Mutations in a minibinder against a UspA domain-containing protein

The surface covered by the starting binder consisted of two helical stretches and neighbouring loops of the target, a bacterial UspA domain-containing protein. It presented a hydrophobic patch bordered by polar and charged side chains. Nothing was tested at the bench: all structures and all effects on binding were computed.

Target sequence: MERILVVMKPANTNFLAGIHALNLAKRISAKVFFLLIFPYPPRQSGPHTEGQDEATLKRGVEGLIDEARSDGITVDYYTAYGNYESELVGFVQEKKVTLLVVENEPGQGNHAQRSKELLDKLHHRINCRIEVVNEKPNAQERKD

Starting binder, 63 residues: SKRLEFQVAVIDFVRELRRQGASDDEIIRRAKEFVEEYRRRGEVDDDLVKNQKYLVDFFVGRQ

Co-folded model of the target and the binder:
């Protein structure tokens, strides 16, 4: 059984990777995890923007999860506070993730260039397959 | 942030139309119009609009 991870952070959140992962999980009867990673130390008490973004992100993820569960998909979400890469690597190992789904980072390069840069960044630390989702997903599925 | 709130609003809009029993085609049409209205008001950038229209296609049309 595939165990699919979608990782998100508030500053660069995109729900497209989550929806892609859920659609795949429906096709292949996989389990999905959403991991929401927030930086630490938390900002001191100040404007509510950081707390608002955490609540807003959770609301969006809960909405996707509710839809997915009604379709029979096994899915949950988790929160972590800390270094993005460290929390991601630890979660992949702890939950025995078999597929990591990420959205390509924003940038001005073409999709293939940005995907390669993202994969290079992650491959030393991640022990599972990685699928990169672009705004138009044709490039990643057709790379060879 | 305004970008994140907009993204969640699009998800909520699709889910509400689905709960009301709207067809997939109607949901896609109405959700893309919802996104376009924000663009016309200058409240969101063009890249986010494009991303959210694509998301609507995946969220609705792949169910």
């Amino acid at each position: 059984m595939e165990r699919i991870l979608v990782v998100m952070k508030p500053a660069n959140t995109n729900f497209l990777a989550g929806i892609h992962a859920l659609n795949l999980a429906k096709r292949i009867s996989a389990k999905v995890f959403f991991l929401l990673i927030f930086p630490y130390p938390p900002r001191q008490s100040g404007p509510h923007t950081e707390g608002q973004d955490e609540a807003t992100l959770k609301r969006g993820v809960e909405g996707l999860i509710d839809e997915a569960r009604s379709d029979g998909i096994t899915v949950d979400y988790y929160t972590a506070y800390g270094n993005y890469e460290s929390e991601l690597v630890g979660f992949v190992q702890e939950k025995k993730v078999t597929l990591l789904v990420v959205e390509n980072e924003p940038g001005q390069g073409n999709h293939a260039q940005r995907s390669k840069e993202l994969l290079d960044k992650l491959h030393h630390r991640i022990n599972c397959r990685i699928e990169v989702v672009n705004e138009k997903p044709n490039a990643q599925e057709r790379k060879d | 942030s305004k970008r994140l709130e907009f993204q969640v609003a699009v998800i909520d809009f699709v889910r509400e139309l689905r709960r009301q029993g709207a067809s997939d085609d109607e949901i896609i049409r109405r959700a893309k119009e919802f996104v376009e209205e924000y663009r016309r008001r200058g409240e969101v950038d063009d890249d986010l609009v494009k991303n959210q229209k694509y998301l609507v296609d995946f969220f609705v049309g792949r169910q």

Initially, the binder's first helix laid Leu4, Val8 and Ile11 against target Phe15, while binder Asp12, Arg15 and Arg18 formed salt bridges nearby. From the third helix, Leu55 and Phe59 met target Ile19. A script chose the mutations, and each variant was built on and compared with the best design so far, termed the working design.

Variant 1. Mutating Leu4 to Lys and Asp12 to Met appeared, in the prediction, to impair binding severely. Binder Leu4 had rested against target Phe15, Asp53, Thr56 and Leu57, and binder Asp12 had paired with target Arg59. The variant could not be placed reliably, so its contacts were unknown. Introducing a charge into a largely nonpolar site and removing a salt bridge were both plausible costs.

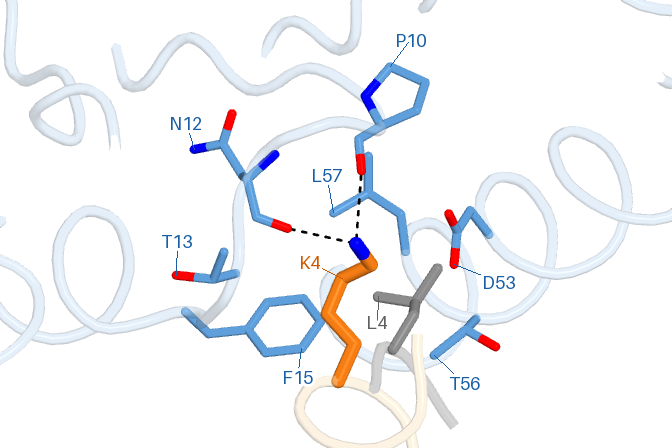
Leu4 to Lys near target Phe15, Asp53, Thr56 and Leu57, with the old side chain gray, the new one orange and target residues blue. Only one of the repeated predictions is pictured each time, with dashes for its possible hydrogen bonds; a bond that most other predictions lack is treated as absent in the text.

Variant 2. With Ser1 to Arg and Val8 to Asp, the modelled complex seemed far more loosely bound. The backbone of binder Ser1 had hydrogen-bonded to target Asp53, and binder Val8 had sat against target Phe15, Thr56, Arg59 and Gly60. The binder now lay differently, with Asp8 engaging target Tyr78 and Lys95 and Arg1 grazing target Glu94. A carboxylate is costly to bury, which may have driven the binder from its original position.

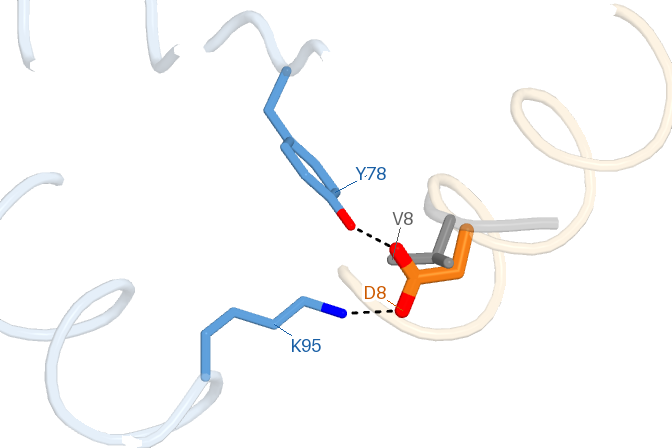
Val8 to Asp with target Tyr78 and Lys95, the old binder superimposed on the new pose.

Variant 3. When the binder carried Gln7 to Ile and Phe58 to Tyr, its predicted affinity held roughly steady. Binder Ile7 still touched target Phe15 but could not reproduce glutamine's hydrogen bond to the target Thr13 backbone. Binder Phe58 had made a backbone hydrogen bond to target Asn23, whereas Tyr58 lay against target Leu16, Ile19, His20 and Val133. Gains and losses may have cancelled, and the starting binder remained the working design.

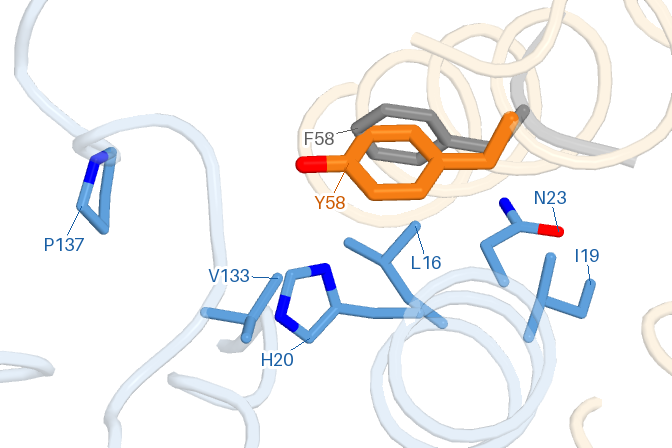
Phe58 to Tyr among target Leu16, Ile19, His20 and Asn23.

Variant 4. Ile11 to Gly with Arg62 to Tyr amounted to a large downgrade in predicted binding. Binder Ile11 had covered target Phe15 and Leu64, and binder Arg62 had leaned on target Asn23. No dependable arrangement emerged for the variant. Glycine both removes a hydrophobic side chain and tends to destabilize helices, making it the likelier cause, although the tyrosine was not tested separately.

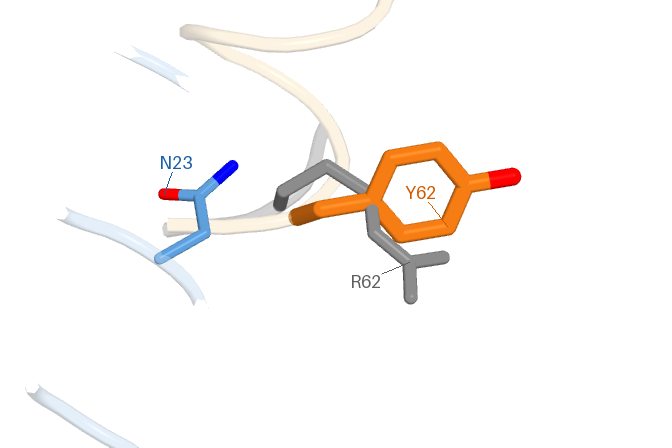
Arg62 to Tyr beside target Asn23, the variant superimposed on the earlier pose.

Variant 5. Leu4 to Thr and Gln63 to Lys likely made the binder much looser than the working design, according to the model. Of the target residues that leucine had reached, binder Thr4 retained only Thr56, and binder Gln7 lost its bond to the target Thr13 backbone. Binder position 63 was marginal to the interface before and after. The shorter, more polar threonine probably left the leucine's site underfilled.

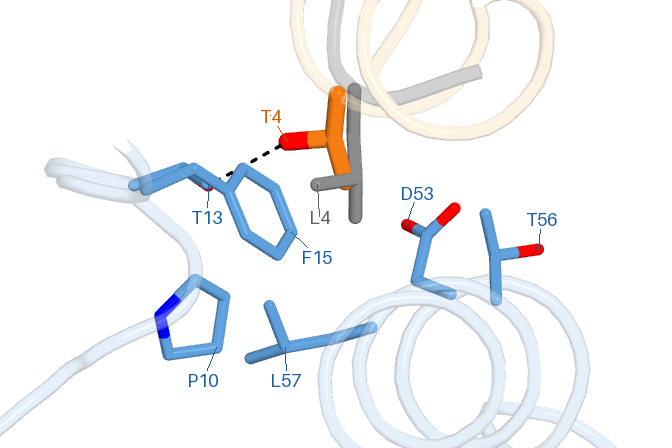
Leu4 to Thr near target Phe15, Asp53, Thr56 and Leu57.

Variant 6. After Ala22 to Val and Asn51 to Asp, the binder was predicted to bind more readily. Binder residue 22 made no lasting target contact in either form, and binder Asp51 gave up asparagine's packing on target Asn14, merely brushing target Pro106. These local contacts did not explain the gain. The binder did shift, however, bringing its Phe58 onto target Ile19 and His20, while its Arg15 lost a salt bridge to target Asp66. This variant became the working design.

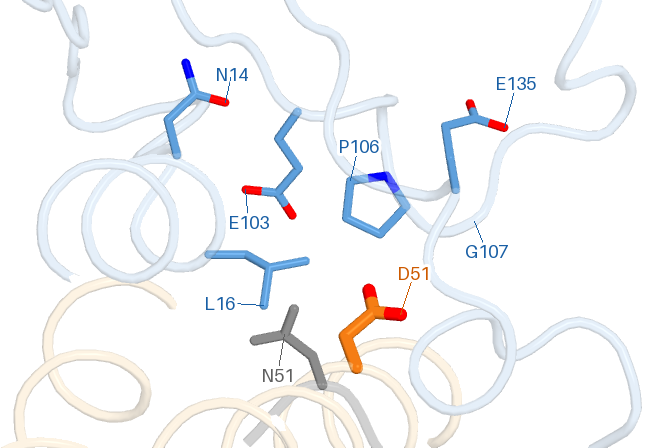
Asn51 to Asp near target Asn14, Glu103 and Pro106.

Variant 7. Glu5 to Arg with Gln63 to Asn appeared to impair computed binding. Binder residue 5 only skimmed target Thr56 with either charge. Binder Gln63 had by now settled against target Asn23, a contact that Asn63 did not maintain here. Binder Gln7 also lost its hydrogen bond to target Thr13, although binder Arg15 regained target Asp66. The decline could not be assigned to either mutation, and neither was kept.

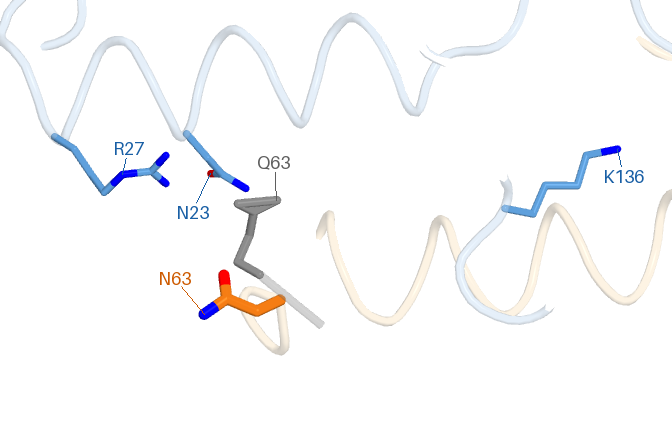
Gln63 to Asn near target Asn23, Arg27 and Lys136.

Variant 8. With Leu4 to Arg and Lys50 to Arg, the complex seemed much more loosely bound in the prediction, and its geometry was uncertain. Binder Leu4 had been nestled among target Pro10, Asp53, Thr56 and Leu57, whereas binder Lys50 had no persistent partner. Since the change at position 50 was conservative, the long, charged side chain at position 4 was the more probable problem, despite the nearby target aspartate.

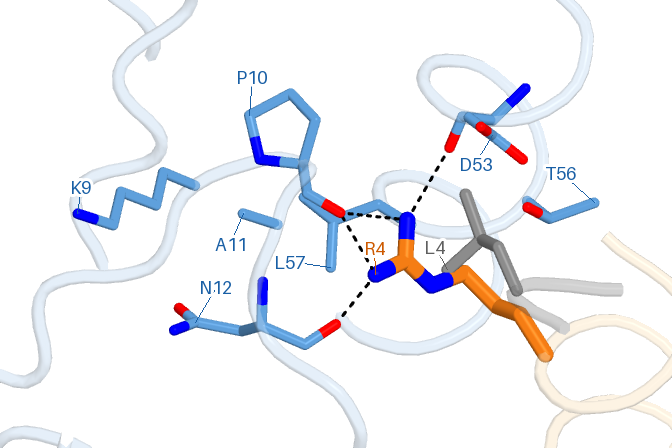
Leu4 to Arg near target Pro10, Asp53, Thr56 and Leu57.

Variant 9. When the binder carried Arg18 to Lys, Asp47 to Arg and Leu55 to Ile, its predicted affinity rose. Binder Lys18 preserved the salt bridge to target Glu67, and binder Arg47 reached target Pro106, where aspartate had made no stable contact. Binder Ile55 kept target Ile19 but released Phe15. The binder shifted again, its Arg3 pairing with target Glu103 and its Ser1 bonding to the target Pro10 backbone. Replacing a negative charge with a positive one near acidic target loops may have helped, but no mutation was isolated. All three entered the working design.

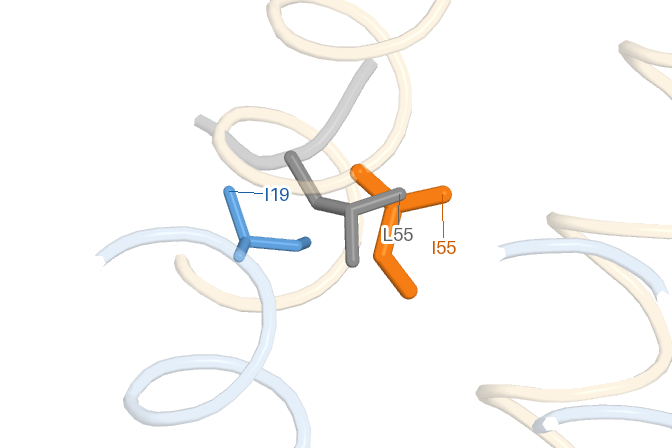
Leu55 to Ile beside target Ile19, the old binder superimposed on the new pose.

Variant 10. Leu4 to His, Phe58 to Trp and Gln63 to Arg together represented a steep downgrade in modelled binding. Binder His4 kept target Thr13 but lost Pro10, Asp53, Thr56 and Leu57. Binder Trp58 retained phenylalanine's packing on target Ile19, Leu22, Leu64, Glu67 and Ala68 and added a hydrogen bond to target Asn23. Binder Arg63 exchanged contact with that asparagine for a salt bridge to target Glu67. The new polar interactions apparently could not offset the losses around position 4.

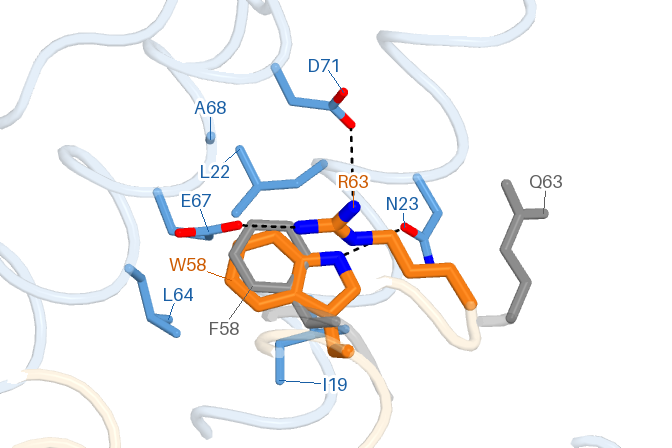
Phe58 to Trp and Gln63 to Arg near target Ile19, Leu22, Asn23, Leu64 and Glu67.

Variant 11. Leu4 to Phe, Tyr54 to Asn and Phe58 to Ile likely yielded a far looser binder, as computed, and no trustworthy pose was obtained. Binder Tyr54 had covered target Leu16, and binder Phe58 had occupied the patch around target Ile19 and Leu64. Both rings gave way to smaller groups, while a rigid ring entered the site of binder Leu4 beside target Leu57. Any of these changes could have spoiled the fit.

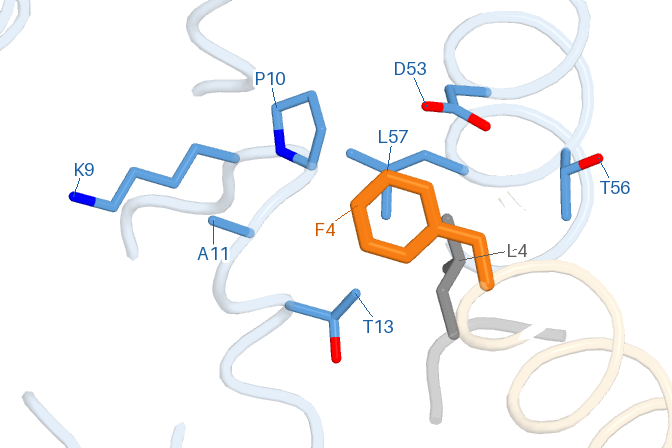
Leu4 to Phe near target Pro10, Thr13, Thr56 and Leu57.

Variant 12. Given Leu4 to Phe, Arg15 to Glu and Asp51 to Glu, the binder was expected to bind much less readily, again without a credible placement. Binder Arg15 had paired with target Asp66, which glutamate would tend to repel. Binder Asp51 already lay near the like charge of target Glu103, and glutamate retained that charge. The second poor result with Phe4 suggested that hydrophobicity alone was insufficient there, though other mutations accompanied it both times.

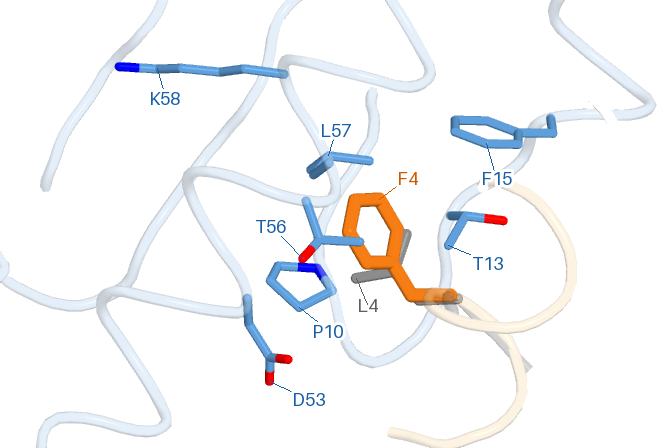
Leu4 to Phe near target Phe15, Thr56 and Leu57, the variant superimposed on the earlier pose.

Variant 13. Arg47 to Ile with Phe58 to Trp appeared to weaken predicted binding. Binder Ile47 lost arginine's packing on target Pro106 and only grazed target Gly107, while binder Lys50 ceased to pack against target Leu16 and Glu135. Binder Trp58 again preserved the hydrophobic contacts and bonded to target Asn23. Losing the long basic side chain was a reasonable explanation, but a cost from the larger ring could not be excluded.

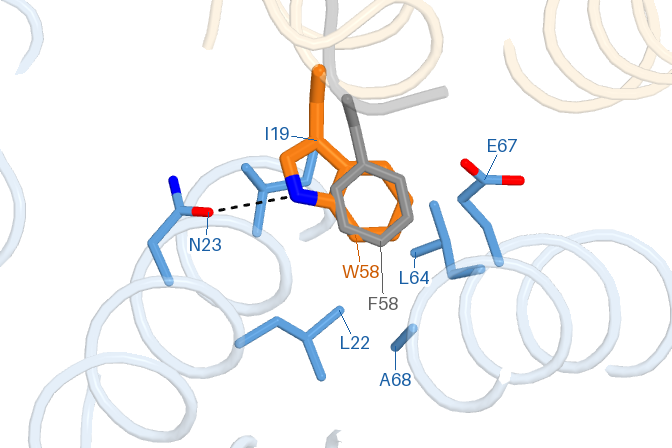
Phe58 to Trp among target Ile19, Leu22, Asn23 and Leu64.

Variant 14. With Val8 to Asn, Phe58 to Lys and Phe59 to Arg, the computed complex seemed far less tightly bound, and the binder moved. Binder Asn8 replaced valine's packing on target Thr56, Arg59 and Gly60 with a hydrogen bond to the Thr56 backbone. Binder Lys58 abandoned the hydrophobic patch, making only a backbone bond to target Asn23. Binder Arg59 lay on target Ile19 and Leu64 and paired with Glu67. These polar bonds were probably poor substitutes for buried nonpolar surface.

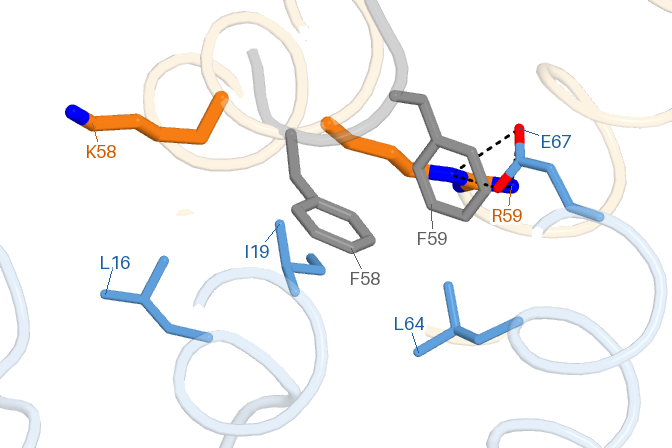
Phe58 to Lys and Phe59 to Arg near target Ile19, Leu64 and Glu67, the old binder superimposed on the new pose.

Variant 15. When the binder carried Lys18 to Thr and Lys50 to Asn, its expected affinity fell. Binder Lys18 had formed a salt bridge with target Glu67, and binder Lys50 had paired with target Glu135 while resting on target Leu16. Thr18 found no consistent partner, and Asn50 scarcely reached target Leu16 and Lys136. The short, neutral replacements presumably lacked both the reach and the charge for these contacts.

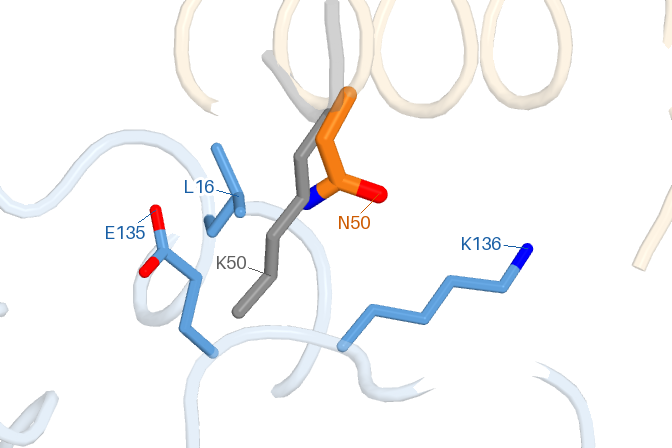
Lys50 to Asn near target Leu16, Glu135 and Lys136.

Variant 16. Arg3 to Gln with Lys50 to Tyr was essentially neutral for predicted binding. Binder Gln3 lost the salt bridge to target Glu103, and binder Tyr50 lost that to target Glu135. The tyrosine ring, however, spread over target Leu16, Lys136 and Pro137 and may have compensated. These particular ion pairs thus seemed replaceable, but the working design was left unchanged.

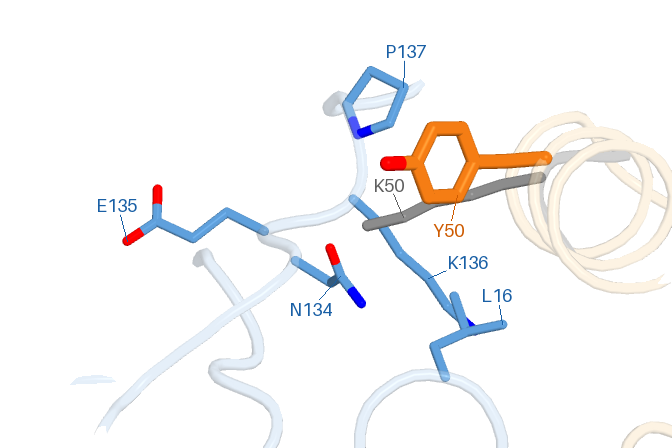
Lys50 to Tyr near target Leu16, Glu135, Lys136 and Pro137.

Variant 17. Gln7 to Arg and Lys18 to Ala likely made the binder looser than the working design in the model. Like glutamine, binder Arg7 contacted target Thr13 and Phe15, and it added packing on target Asn14 and a salt bridge to Glu135. Binder Ala18 could not pair with target Glu67, and binder residues 1, 3 and 4 also lost contacts. Both variants lacking a positive charge at position 18 had thus fared worse, which suggested that this salt bridge was useful.

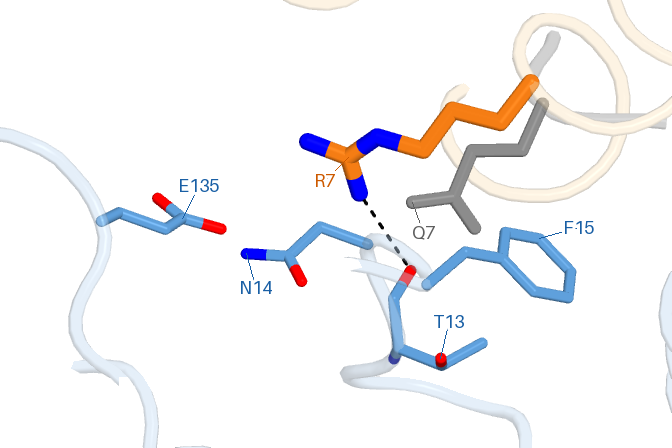
Gln7 to Arg near target Thr13, Asn14, Phe15 and Glu135.

Variant 18. After Gln7 to Ser and Gln63 to Asn, the binder was predicted to bind the target more readily. Binder Ser7 stayed against target Phe15 and hydrogen-bonded to the Thr13 backbone. Binder Arg3 left target Glu103 to bond with Thr13, perhaps using room freed by the smaller serine. Binder Asn63 kept glutamine's packing on target Asn23 and added a hydrogen bond. Because Asn63 had made no such contact in variant 7, its value probably depended on context. Both mutations were retained.

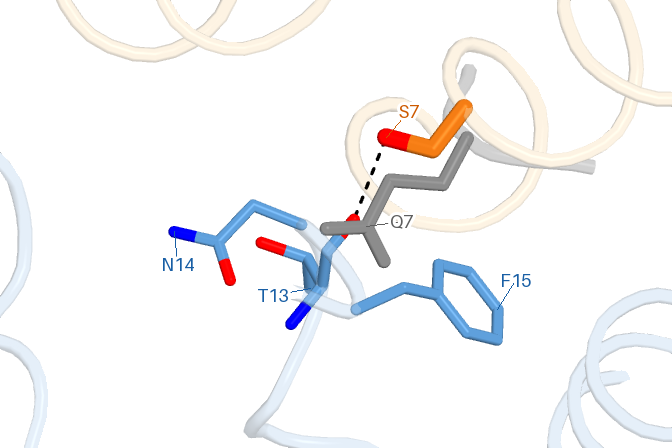
Gln7 to Ser beside target Thr13, Asn14 and Phe15.

Variant 18, which included the mutations of variants 6 and 9, was the best design overall. It was predicted to bind far better than the starting binder, with a confidently modelled interface.

Final binder: SKRLEFSVAVIDFVRELKRQGVSDDEIIRRAKEFVEEYRRRGEVDDRLVKDQKYIVDFFVGRN

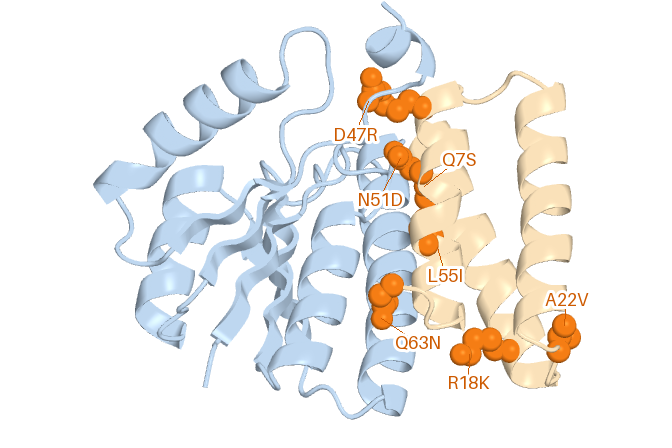
The final complex, with the target pale blue, the binder pale orange and side chains differing from the start as orange spheres.

Taken together, the predictions favored a nonpolar core on both contacting helices. Binder Leu4, Val8 and Ile11 covered target Phe15 and the adjoining Thr56, Leu57, Gly60 and Leu64. Leucine seemed especially suited to position 4, since every variant with a charged, polar or aromatic replacement fared far worse, albeit always alongside other mutations. On the third helix, an aliphatic residue at 55 and aromatic rings at 54, 58 and 59 suited target Leu16, Ile19, Leu22 and Leu64, with no evident benefit from enlarging Phe58.

At the rim, the predictions favored binder Asp12 opposite target Arg59, basic residues at 15 and 18 opposite target Asp66 and Glu67, and Arg47 near the loop bearing target Glu135. Small hydrogen-bonding residues at binder positions 7 and 63 together suited target Thr13 and Asn23. The changes to avoid were charged, polar or glycine substitutions in the core, loss of the positive charge facing target Glu67, and trading core packing for new polar bonds.